# Antibody Fv variants against small nuclear ribonucleoprotein Sm D3

Target, Sm D3 from Stramenopiles: TVGVPISLLHEGEGRTVTVELKNGEVYRGHLAESEDSMNCQLSDVVLTQRDGQKAKLELVYVRGSQIKLVILPDILKNSPLLGKV

Starting Fv, numbered sequentially along each chain: VH: QVQLQQSGPRLVRPSQTLSLTCAISGDSVTADYVRWSWIRQSPSRGLEWLGRTEYDEEWFNDYAVSVKSRITVNPDTSRNQFTLQLNSVTPEDTALYYCARSILYEDGERRSYFDYWGQGTLVTVSS VL: QSALTQPASVSGSPGQSITISCTGTSSDIGGFNMVNWYQQHPDKAPKVLLYEVSKRPSGVSSRFSGSKSGNTASLTISGLQAEDQADYHCSSPSLRLGRVFGGGTKLTVL

Structure prediction before any mutation:
């Protein structure tokens, strides 16, 4: 399961996010587009593998079914979508 | 002001290695949020991105699929430059070669495009 | 063969508008809003006109505009001027190929 409501994920579009996959890989990059199924299109990505080795990828498509956790910028913790507005 | 000055041979024989150098002034090869690329241009294929190097706590490279078995892009921090090595060249590698800078972010906004280019080096691969 | 398809040439008269297309796939243009356009005059390096489909860097005339629909990006030049006669190249990152360019379009101003 993901730790972020889908509506809040869409607010992360245009910002740098961190996506941890169920397989232990961590992708940090610009969230270009997100789908209601939680599929994510990321750009300018730093991939950190389970062993700590890193790669830089210009584009990545991540299937929502593979996502364990999404970390959004702190500015979004004050989003109207997290609570009463 | 950022300037990129290219150097290297203009004639290379088939099967040899093409080597070009791009010297940087006005910026550092280790600058944050900057990528250093080689791009070539030929009448038959137009502009073709070949590969890049970039520094983010460590060095990272990425190469075009079409050349990745033959290409190396190496930074040289002591001389503030980066080089292209393309192995096993054929006449199809004849092209005008450019080095170029791209910046990922400026003033907090993403601006990923090639903003400074070298003067170009026409390399002919011929017997 | 170029990964992105552009017409080989287009032409227009001063004062008219023209559009140059750039067609790719869902792995590049269709899937991402990261299309750049470059202008190249003879014997000169390319110069960026647009990035992220439609954004103009400082100093680029508002006569240059961009859009995207599906797998096709478009550069529109309004109010054609003689100085616009040049080659135009589109570019995009690709999930499969790295960064790719179109084959280029020669614009002739009649």
């Amino acid at each position: 399961t993901v730790g972020v409501p889908i509506s809040l994920l869409h607010e992360g579009e245009g910002r740098t996010v961190t996506v941890e996959l169920k397989n232990g890989e961590v992708y940090r990059g610009h969230l270009a587009e997100s789908e209601d199924s939680m599929n994510c299109q990321l750009s300018d990505v730093v991939l950190t593998q389970r062993d700590g080795q890193k790669a830089k990828l210009e584009l990545v498509y991540v299937r929502g079914s593979q996502i364990k956790l999404v970390i959004l910028p702190d500015i979004l913790k004050n989003s109207p979508l997290l609570g009463k507005v | 002001q950022v300037q990129l000055q290219q150097s290297g041979p203009r004639l290379v024989r088939p099967s040899q290695t093409l080597s070009l150098t791009c010297a940087i002034s006005g910026d550092s090869v280790t600058a944050d949020y900057v990528r250093w690329s080689w791009i070539r241009q030929s009448p038959s294929r137009g502009l073709e991105w070949l590969g890049r190097t970039e520094y983010d706590e460590e060095w990272f490279n990425d190469y075009a699929v079409s050349v990745k078995s033959r290409i190396t892009v190496n930074p040289d921090t002591s001389r503030n430059q980066f080089t292209l090595q393309l192995n096993s060249v054929t006449p199809e590698d004849t092209a005008l070669y450019y080095c170029a800078r791209s910046i990922l972010y400026e003033d907090g906004e993403r601006r990923s495009y090639f903003d400074y280019w070298g003067q170009g080096t026409l390399v002919t691969v011929s017997s | 063969q170029s990964a992105l398809t552009q017409p080989a040439s287009v032409s227009g008269s001063p004062g008219q508008s023209i559009t140059i297309s750039c067609t790719g796939t869902s792995s590049d243009i269709g899937g991402f809003n990261m299309v750049n356009w470059y202008q190249q005059h003879p014997d000169k390096a390319p110069k960026v006109l647009l990035y992220e489909v439609s954004k103009r860097p400082s100093g680029v005339s508002s006569r240059f505009s961009g859009s995207k629909s599906g797998n096709t990006a478009s550069l529109t030049i309004s109010g054609l001027q003689a100085e616009d006669q040049a080659d135009y190249h589109c570019s995009s990152p690709s999930l499969r190929l790295g960064r790719v360019f179109g084959g280029g379009t020669k614009l002739t101003v009649l």

All structures and outcomes described here were computed, and none was tested experimentally.

## CDR-H3 and the surface around target D44

Step 1 combined heavy R110→Y with light S94→A. The arginine had packed against target H30 and formed a salt bridge with target D44, while the serine grazed target L59. Predicted binding was weaker, and the starting design remained the reference. The variant could not be placed reliably, so loss of the charge pair was only a possible cause.

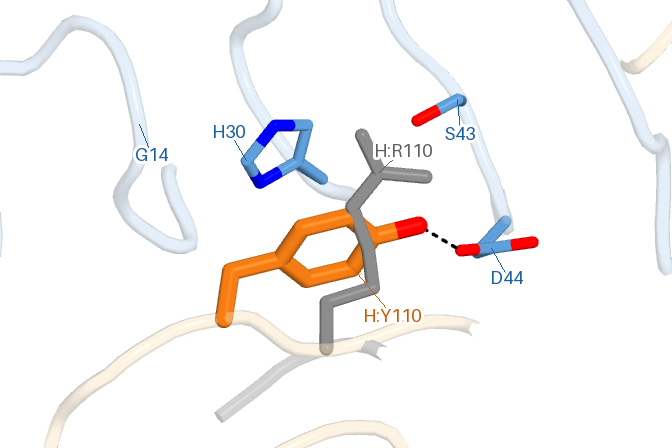
Heavy R110→Y near target H30 and D44, with the old side chain gray, the new one orange and target residues blue. Throughout, dashed lines are the polar contacts of just the one model drawn; a bond that most other predictions lack is treated as absent in the text.

Step 2 introduced heavy L104→Y, replacing a leucine that only brushed target D44. The mutation was predicted to strengthen binding and entered the reference. The tyrosine packed against target D44 and hydrogen-bonded to target K56, suggesting that a longer side chain with a polar tip suited this charged patch.

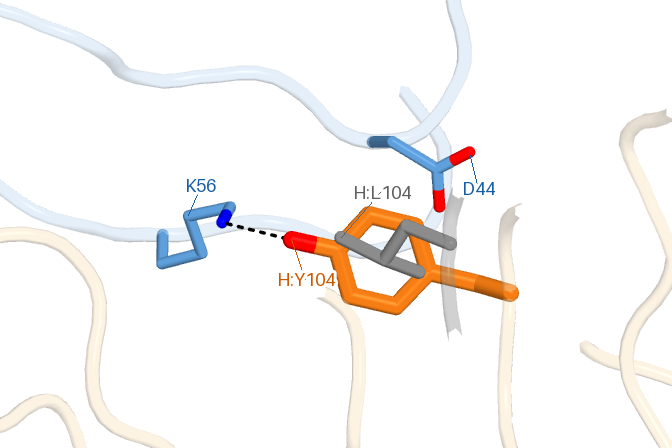
Heavy L104→Y beside target D44 and K56.

Step 3 paired heavy S112→H with light G31→V. The serine had made marginal contact with target E58, and the glycine backbone had hydrogen-bonded to target Q41. Predicted binding was stronger, and both mutations were carried forward. The histidine lay against target D44 and hydrogen-bonded to it, while the valine kept the backbone bond and added packing against target Y61. Together these gains apparently outweighed the costs: heavy R35 lost its salt bridge to target E58 and sat near the like-charged target K56, and light L95 left target V60.

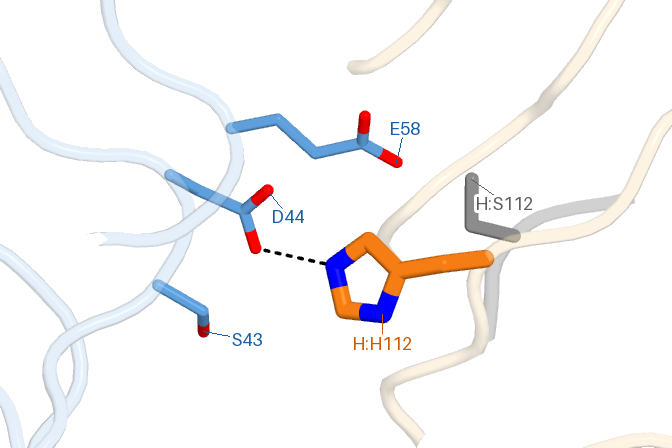
Heavy S112→H with target S43, D44 and E58.

## Loops facing target K54 to Y61

In step 4, heavy E54→L accompanied light L95→N. The glutamate had packed against target K56 and formed a salt bridge with it, whereas the leucine just reached target Y61. The pair was predicted to weaken binding greatly. Light N95 packed against target Y61 and bonded to its backbone, but heavy L54 retained only packing, and heavy Y104 and R110 lost their hydrogen bonds to target K56 and H30, respectively. Reduced polar pairing around the lysine probably cost more than the new contacts supplied.

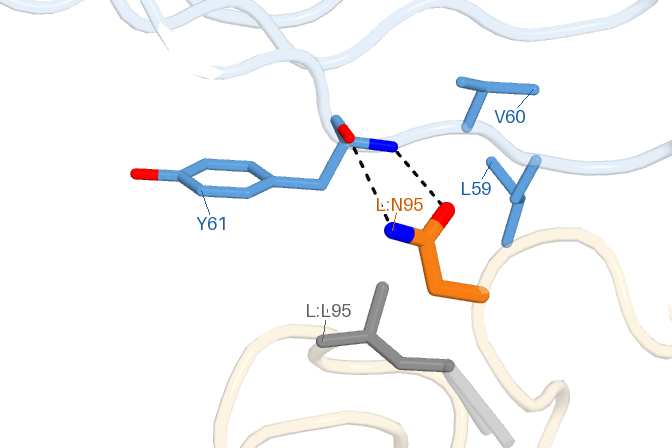
Light L95→N alongside target L59, V60 and Y61.

Step 5 tested heavy Y104→H and heavy R110→L. The tyrosine had engaged target D44 and K56, and the arginine target H30 and D44. Predicted binding was much weaker than for the reference. The histidine made no stable target contact, the leucine scarcely reached target D44, and heavy R52 lost its hydrogen bond to the backbone of target K56. Both replacements may have been too short to preserve this network.

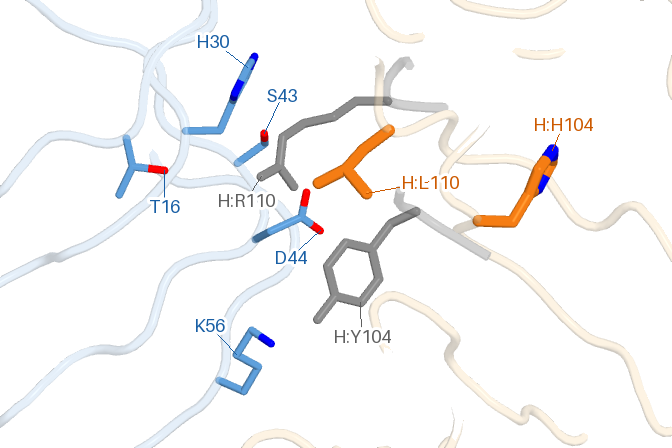
Heavy R110→L and Y104→H with target H30, D44 and K56.

Step 6 comprised heavy E54→R and light R99→F, at residues that had formed salt bridges with target K56 and target E58, respectively. A large weakening of binding was predicted. No dependable bound arrangement emerged, although placing a positive charge by the lysine while removing one by the glutamate was plausibly unfavorable.

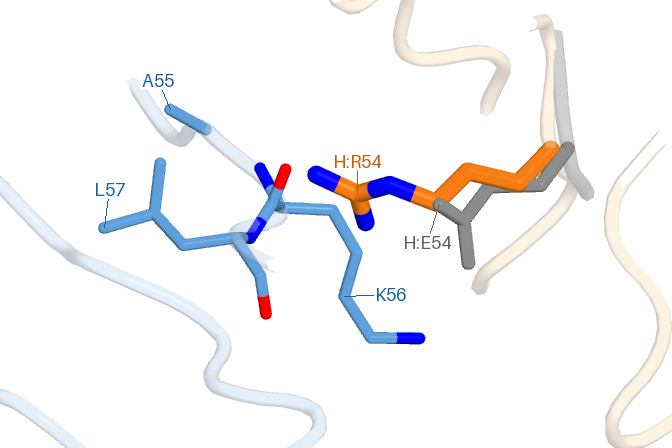
Heavy E54→R, overlaid on the reference pose, with target A55, K56 and L57.

Step 7 joined heavy F60→Q to heavy Y104→N. The phenylalanine had lain across target K54, A55 and K56, and the tyrosine had spanned target D44 and K56. These mutations were predicted to weaken binding sharply. The variant's position on the target was uncertain, but smaller amides presumably could not supply the packing surface of the rings.

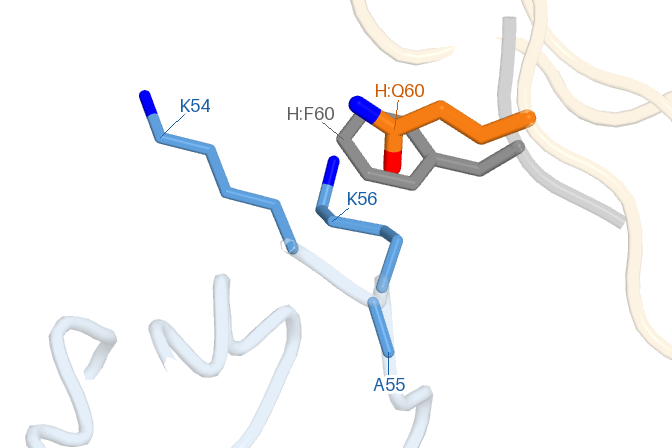
Heavy F60→Q, overlaid on the reference pose, with target K54, A55 and K56.

Step 8 combined heavy F60→M with light P93→E, replacing the ring over target K54 to K56 and a proline resting on target L59. Predicted binding was far weaker, and the step 3 design remained the reference. With no reliable complex to inspect, the cause was unresolved. Flexible methionine may have packed less well than the ring, or the new glutamate may have been repelled by target E58.

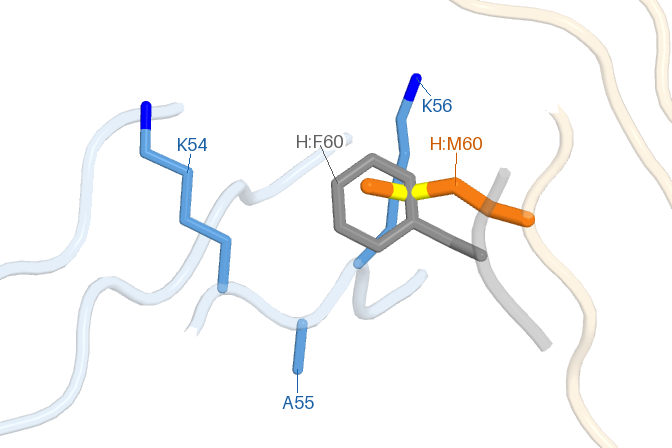
Heavy F60→M beside target K54, A55 and K56.

## The light chain at target L59 and Y61

Step 9 introduced light P93→Y and light L95→V in CDR-L3. The proline had packed against target L59, and the leucine had skimmed target Y61. The pair was predicted to strengthen binding and joined the reference. The tyrosine covered target E58 as well as L59, the valine had no persistent target contact, and light F32 gained packing against target Y61. Broader aromatic packing was a likely reason, though neither mutation was tested alone.

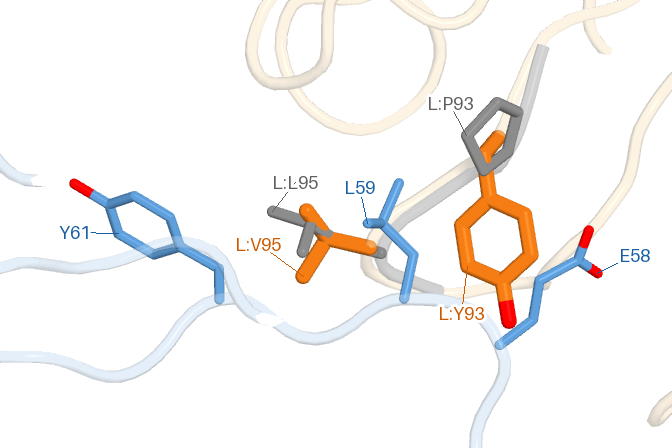
Light P93→Y and L95→V with target E58, L59 and Y61.

Step 10 made the mutation light F32→Q, where the ring had contacted target Q41, L59, V60 and Y61. Predicted binding was weaker. The glutamine packed only against target L59, while light V31 lost its packing with target Y61, as did heavy H112 with target D44. This largely hydrophobic patch appeared to favor a broad ring over a flexible polar side chain.

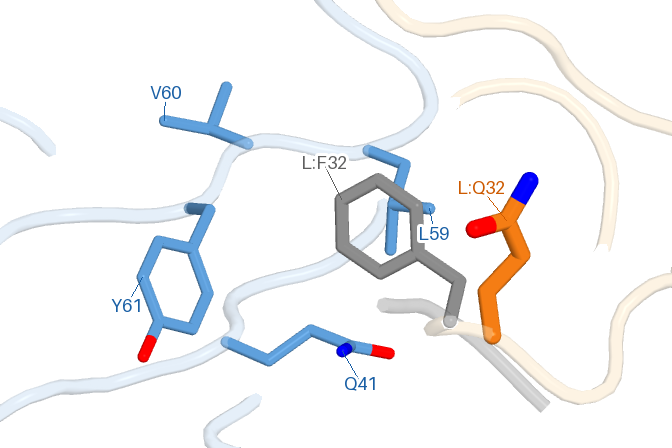
Light F32→Q among target Q41, L59, V60 and Y61.

Step 11 paired light V31→Y with light Y93→A. The valine had touched target Y61 and bonded through its backbone to target Q41, and the tyrosine had covered target E58 and L59. Binding was predicted to be much weaker. Light Y31 kept the backbone bond without the packing, light A93 still touched target E58 and L59, and heavy R52 lost its salt bridge to target E58. Too much bulk at the first site, or too little at the second, may have disturbed the fit.

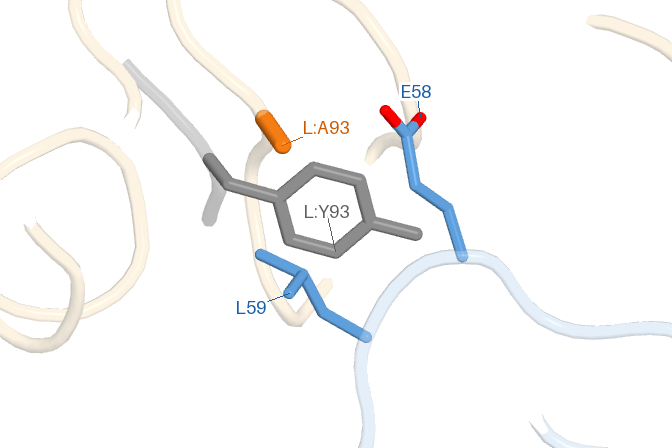
Light Y93→A next to target E58 and L59.

In step 12, heavy E58→I accompanied light F32→T. The glutamate had only grazed target K54, whereas the phenylalanine had covered target Q41 and L59 to Y61. The combination was predicted to weaken binding. The isoleucine remained peripheral, the threonine made only glancing contact with target Q41 and L59, and light V31 left target Y61. Although heavy R35 regained its salt bridge to target E58, the resemblance to step 10 suggested that losing the ring mattered more.

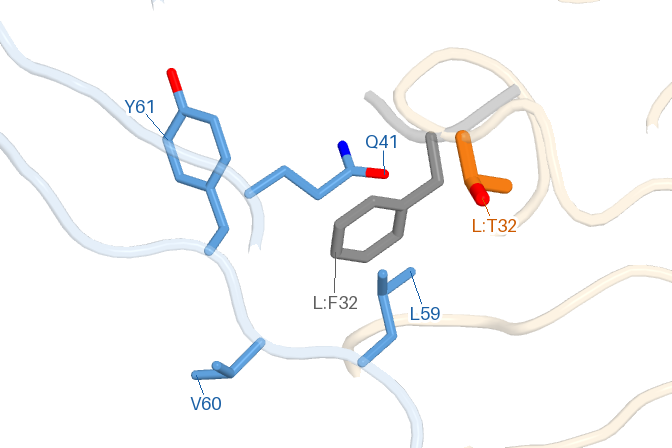
Light F32→T with target Q41, L59, V60 and Y61.

## The heavy chain at target H30, D44 and K56

Step 13 tested heavy R35→N and heavy F60→Q. The arginine had paired with target D44 and packed against target E58, close to target K56, while the phenylalanine had rested on target K54 to K56. Predicted binding was far weaker. The complex was too uncertain to interpret, but any relief of repulsion from the lysine was probably small beside the loss of a charge pair and a ring.

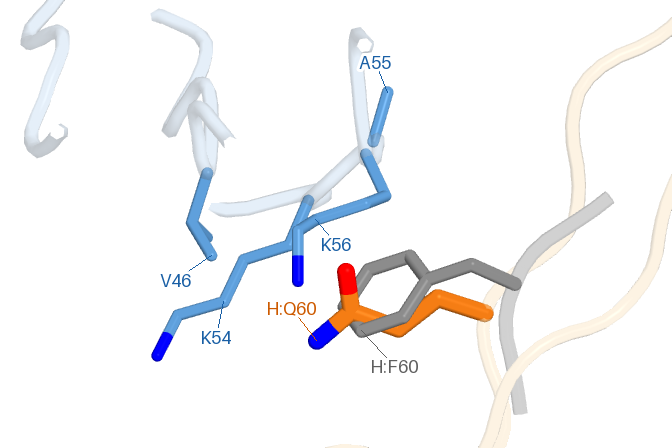
Heavy F60→Q near target V46, K54, A55 and K56.

Step 14 combined heavy D56→N with heavy Y104→L. The aspartate had formed a salt bridge with target K56, and the tyrosine had hydrogen-bonded to that lysine while lying against target D44. The mutations were predicted to weaken binding greatly. The asparagine merely brushed target V46 and K56, and the leucine kept the packing without the hydrogen bond. Heavy R110 and H112 also lost their bonds to target D44, suggesting that the contacts around target D44 and K56 depended on one another.

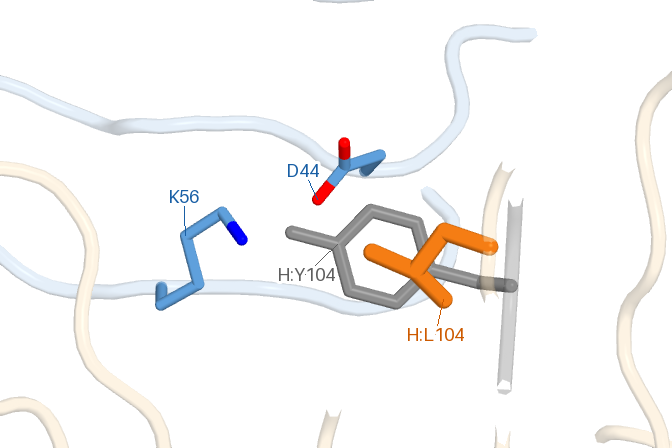
Heavy Y104→L with target D44 and K56.

Step 15 comprised heavy R110→S and light Y93→F. The arginine had packed against and hydrogen-bonded to target H30 while pairing with target D44, and the tyrosine had lain on target E58 and L59. Weaker binding was predicted. The phenylalanine preserved the tyrosine's contacts, but the serine hardly reached target H30, making the shortened heavy-chain residue the likelier cause.

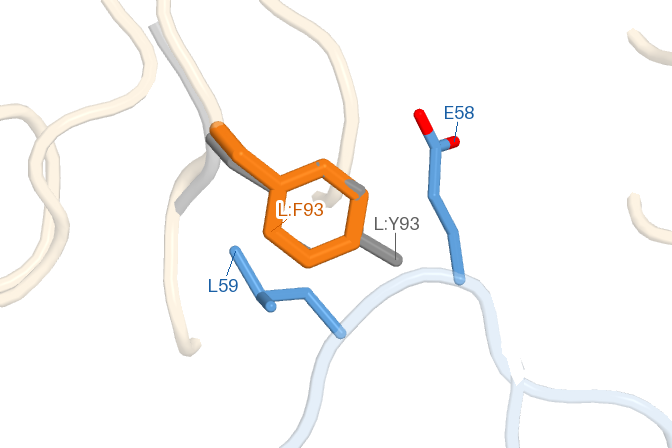
Light Y93→F beside target E58 and L59.

Step 16 paired heavy E58→D with heavy R110→W. The glutamate had skimmed target K54, and the arginine had engaged target H30 and D44. Predicted binding was essentially unchanged, and the reference was retained. The aspartate made no lasting target contact, while the tryptophan packed against target H30 and D44. Its large ring may have compensated for the missing polar bonds, although tyrosine had not done so alongside a different mutation in step 1.

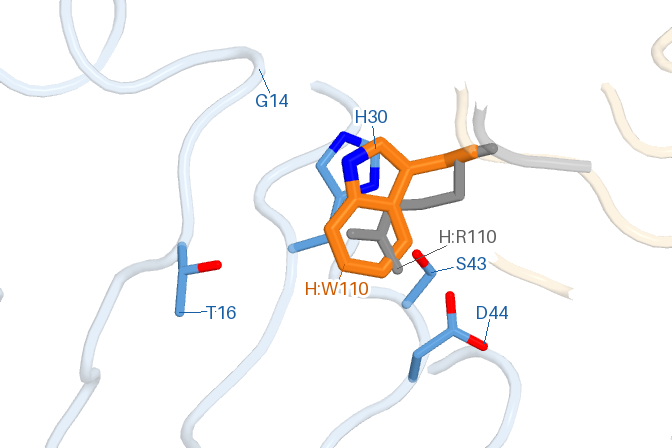
Heavy R110→W with target T16, H30, S43 and D44.

## The whole interface

The best design was that of step 9, carrying heavy L104→Y and S112→H with light G31→V, P93→Y and L95→V. Its interface was modelled with confidence, and its predicted binding was much stronger than that of the starting Fv.

Final Fv: VH: QVQLQQSGPRLVRPSQTLSLTCAISGDSVTADYVRWSWIRQSPSRGLEWLGRTEYDEEWFNDYAVSVKSRITVNPDTSRNQFTLQLNSVTPEDTALYYCARSIYYEDGERRHYFDYWGQGTLVTVSS VL: QSALTQPASVSGSPGQSITISCTGTSSDIGVFNMVNWYQQHPDKAPKVLLYEVSKRPSGVSSRFSGSKSGNTASLTISGLQAEDQADYHCSSYSVRLGRVFGGGTKLTVL

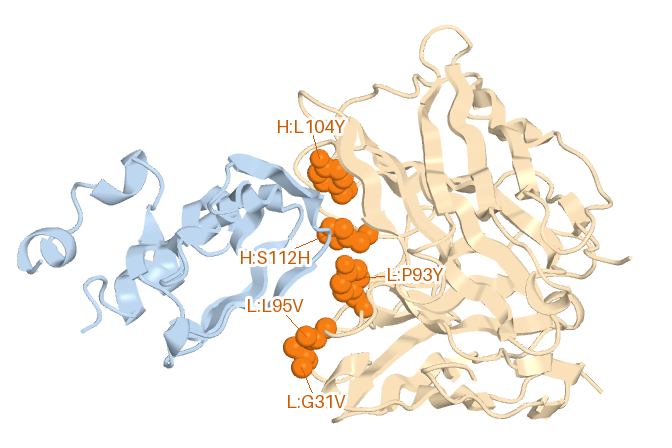
The final complex, with the target pale blue, the binder pale orange and side chains that differ from the start as orange spheres.

The predictions favored complementary charges around target D44, K56 and E58. Acidic heavy E54 and D56 met target K56, heavy R35 and R110 met target D44, and heavy R52 and light R99 met target E58. Rings able to hydrogen-bond suited the same region, most clearly heavy Y104, whose benefit was isolated, and possibly heavy H112. Heavy position 110 appeared to need a long reach, with tryptophan the only replacement seen in a variant that matched the reference.

Around this polar center, the predictions favored aromatic packing: heavy F60 across target K54 to K56, light F32 over target Q41 and L59 to Y61, and light Y93 on target E58 and L59. A compact hydrophobic residue at light position 31 fitted against target Y61. They disfavored neutralizing or reversing the charges facing target K56 and E58, shortening heavy Y104 or R110, and exchanging the packing rings for small or flexible side chains. Apart from heavy Y104 and light F32, these preferences rested on paired mutations and were correspondingly less certain.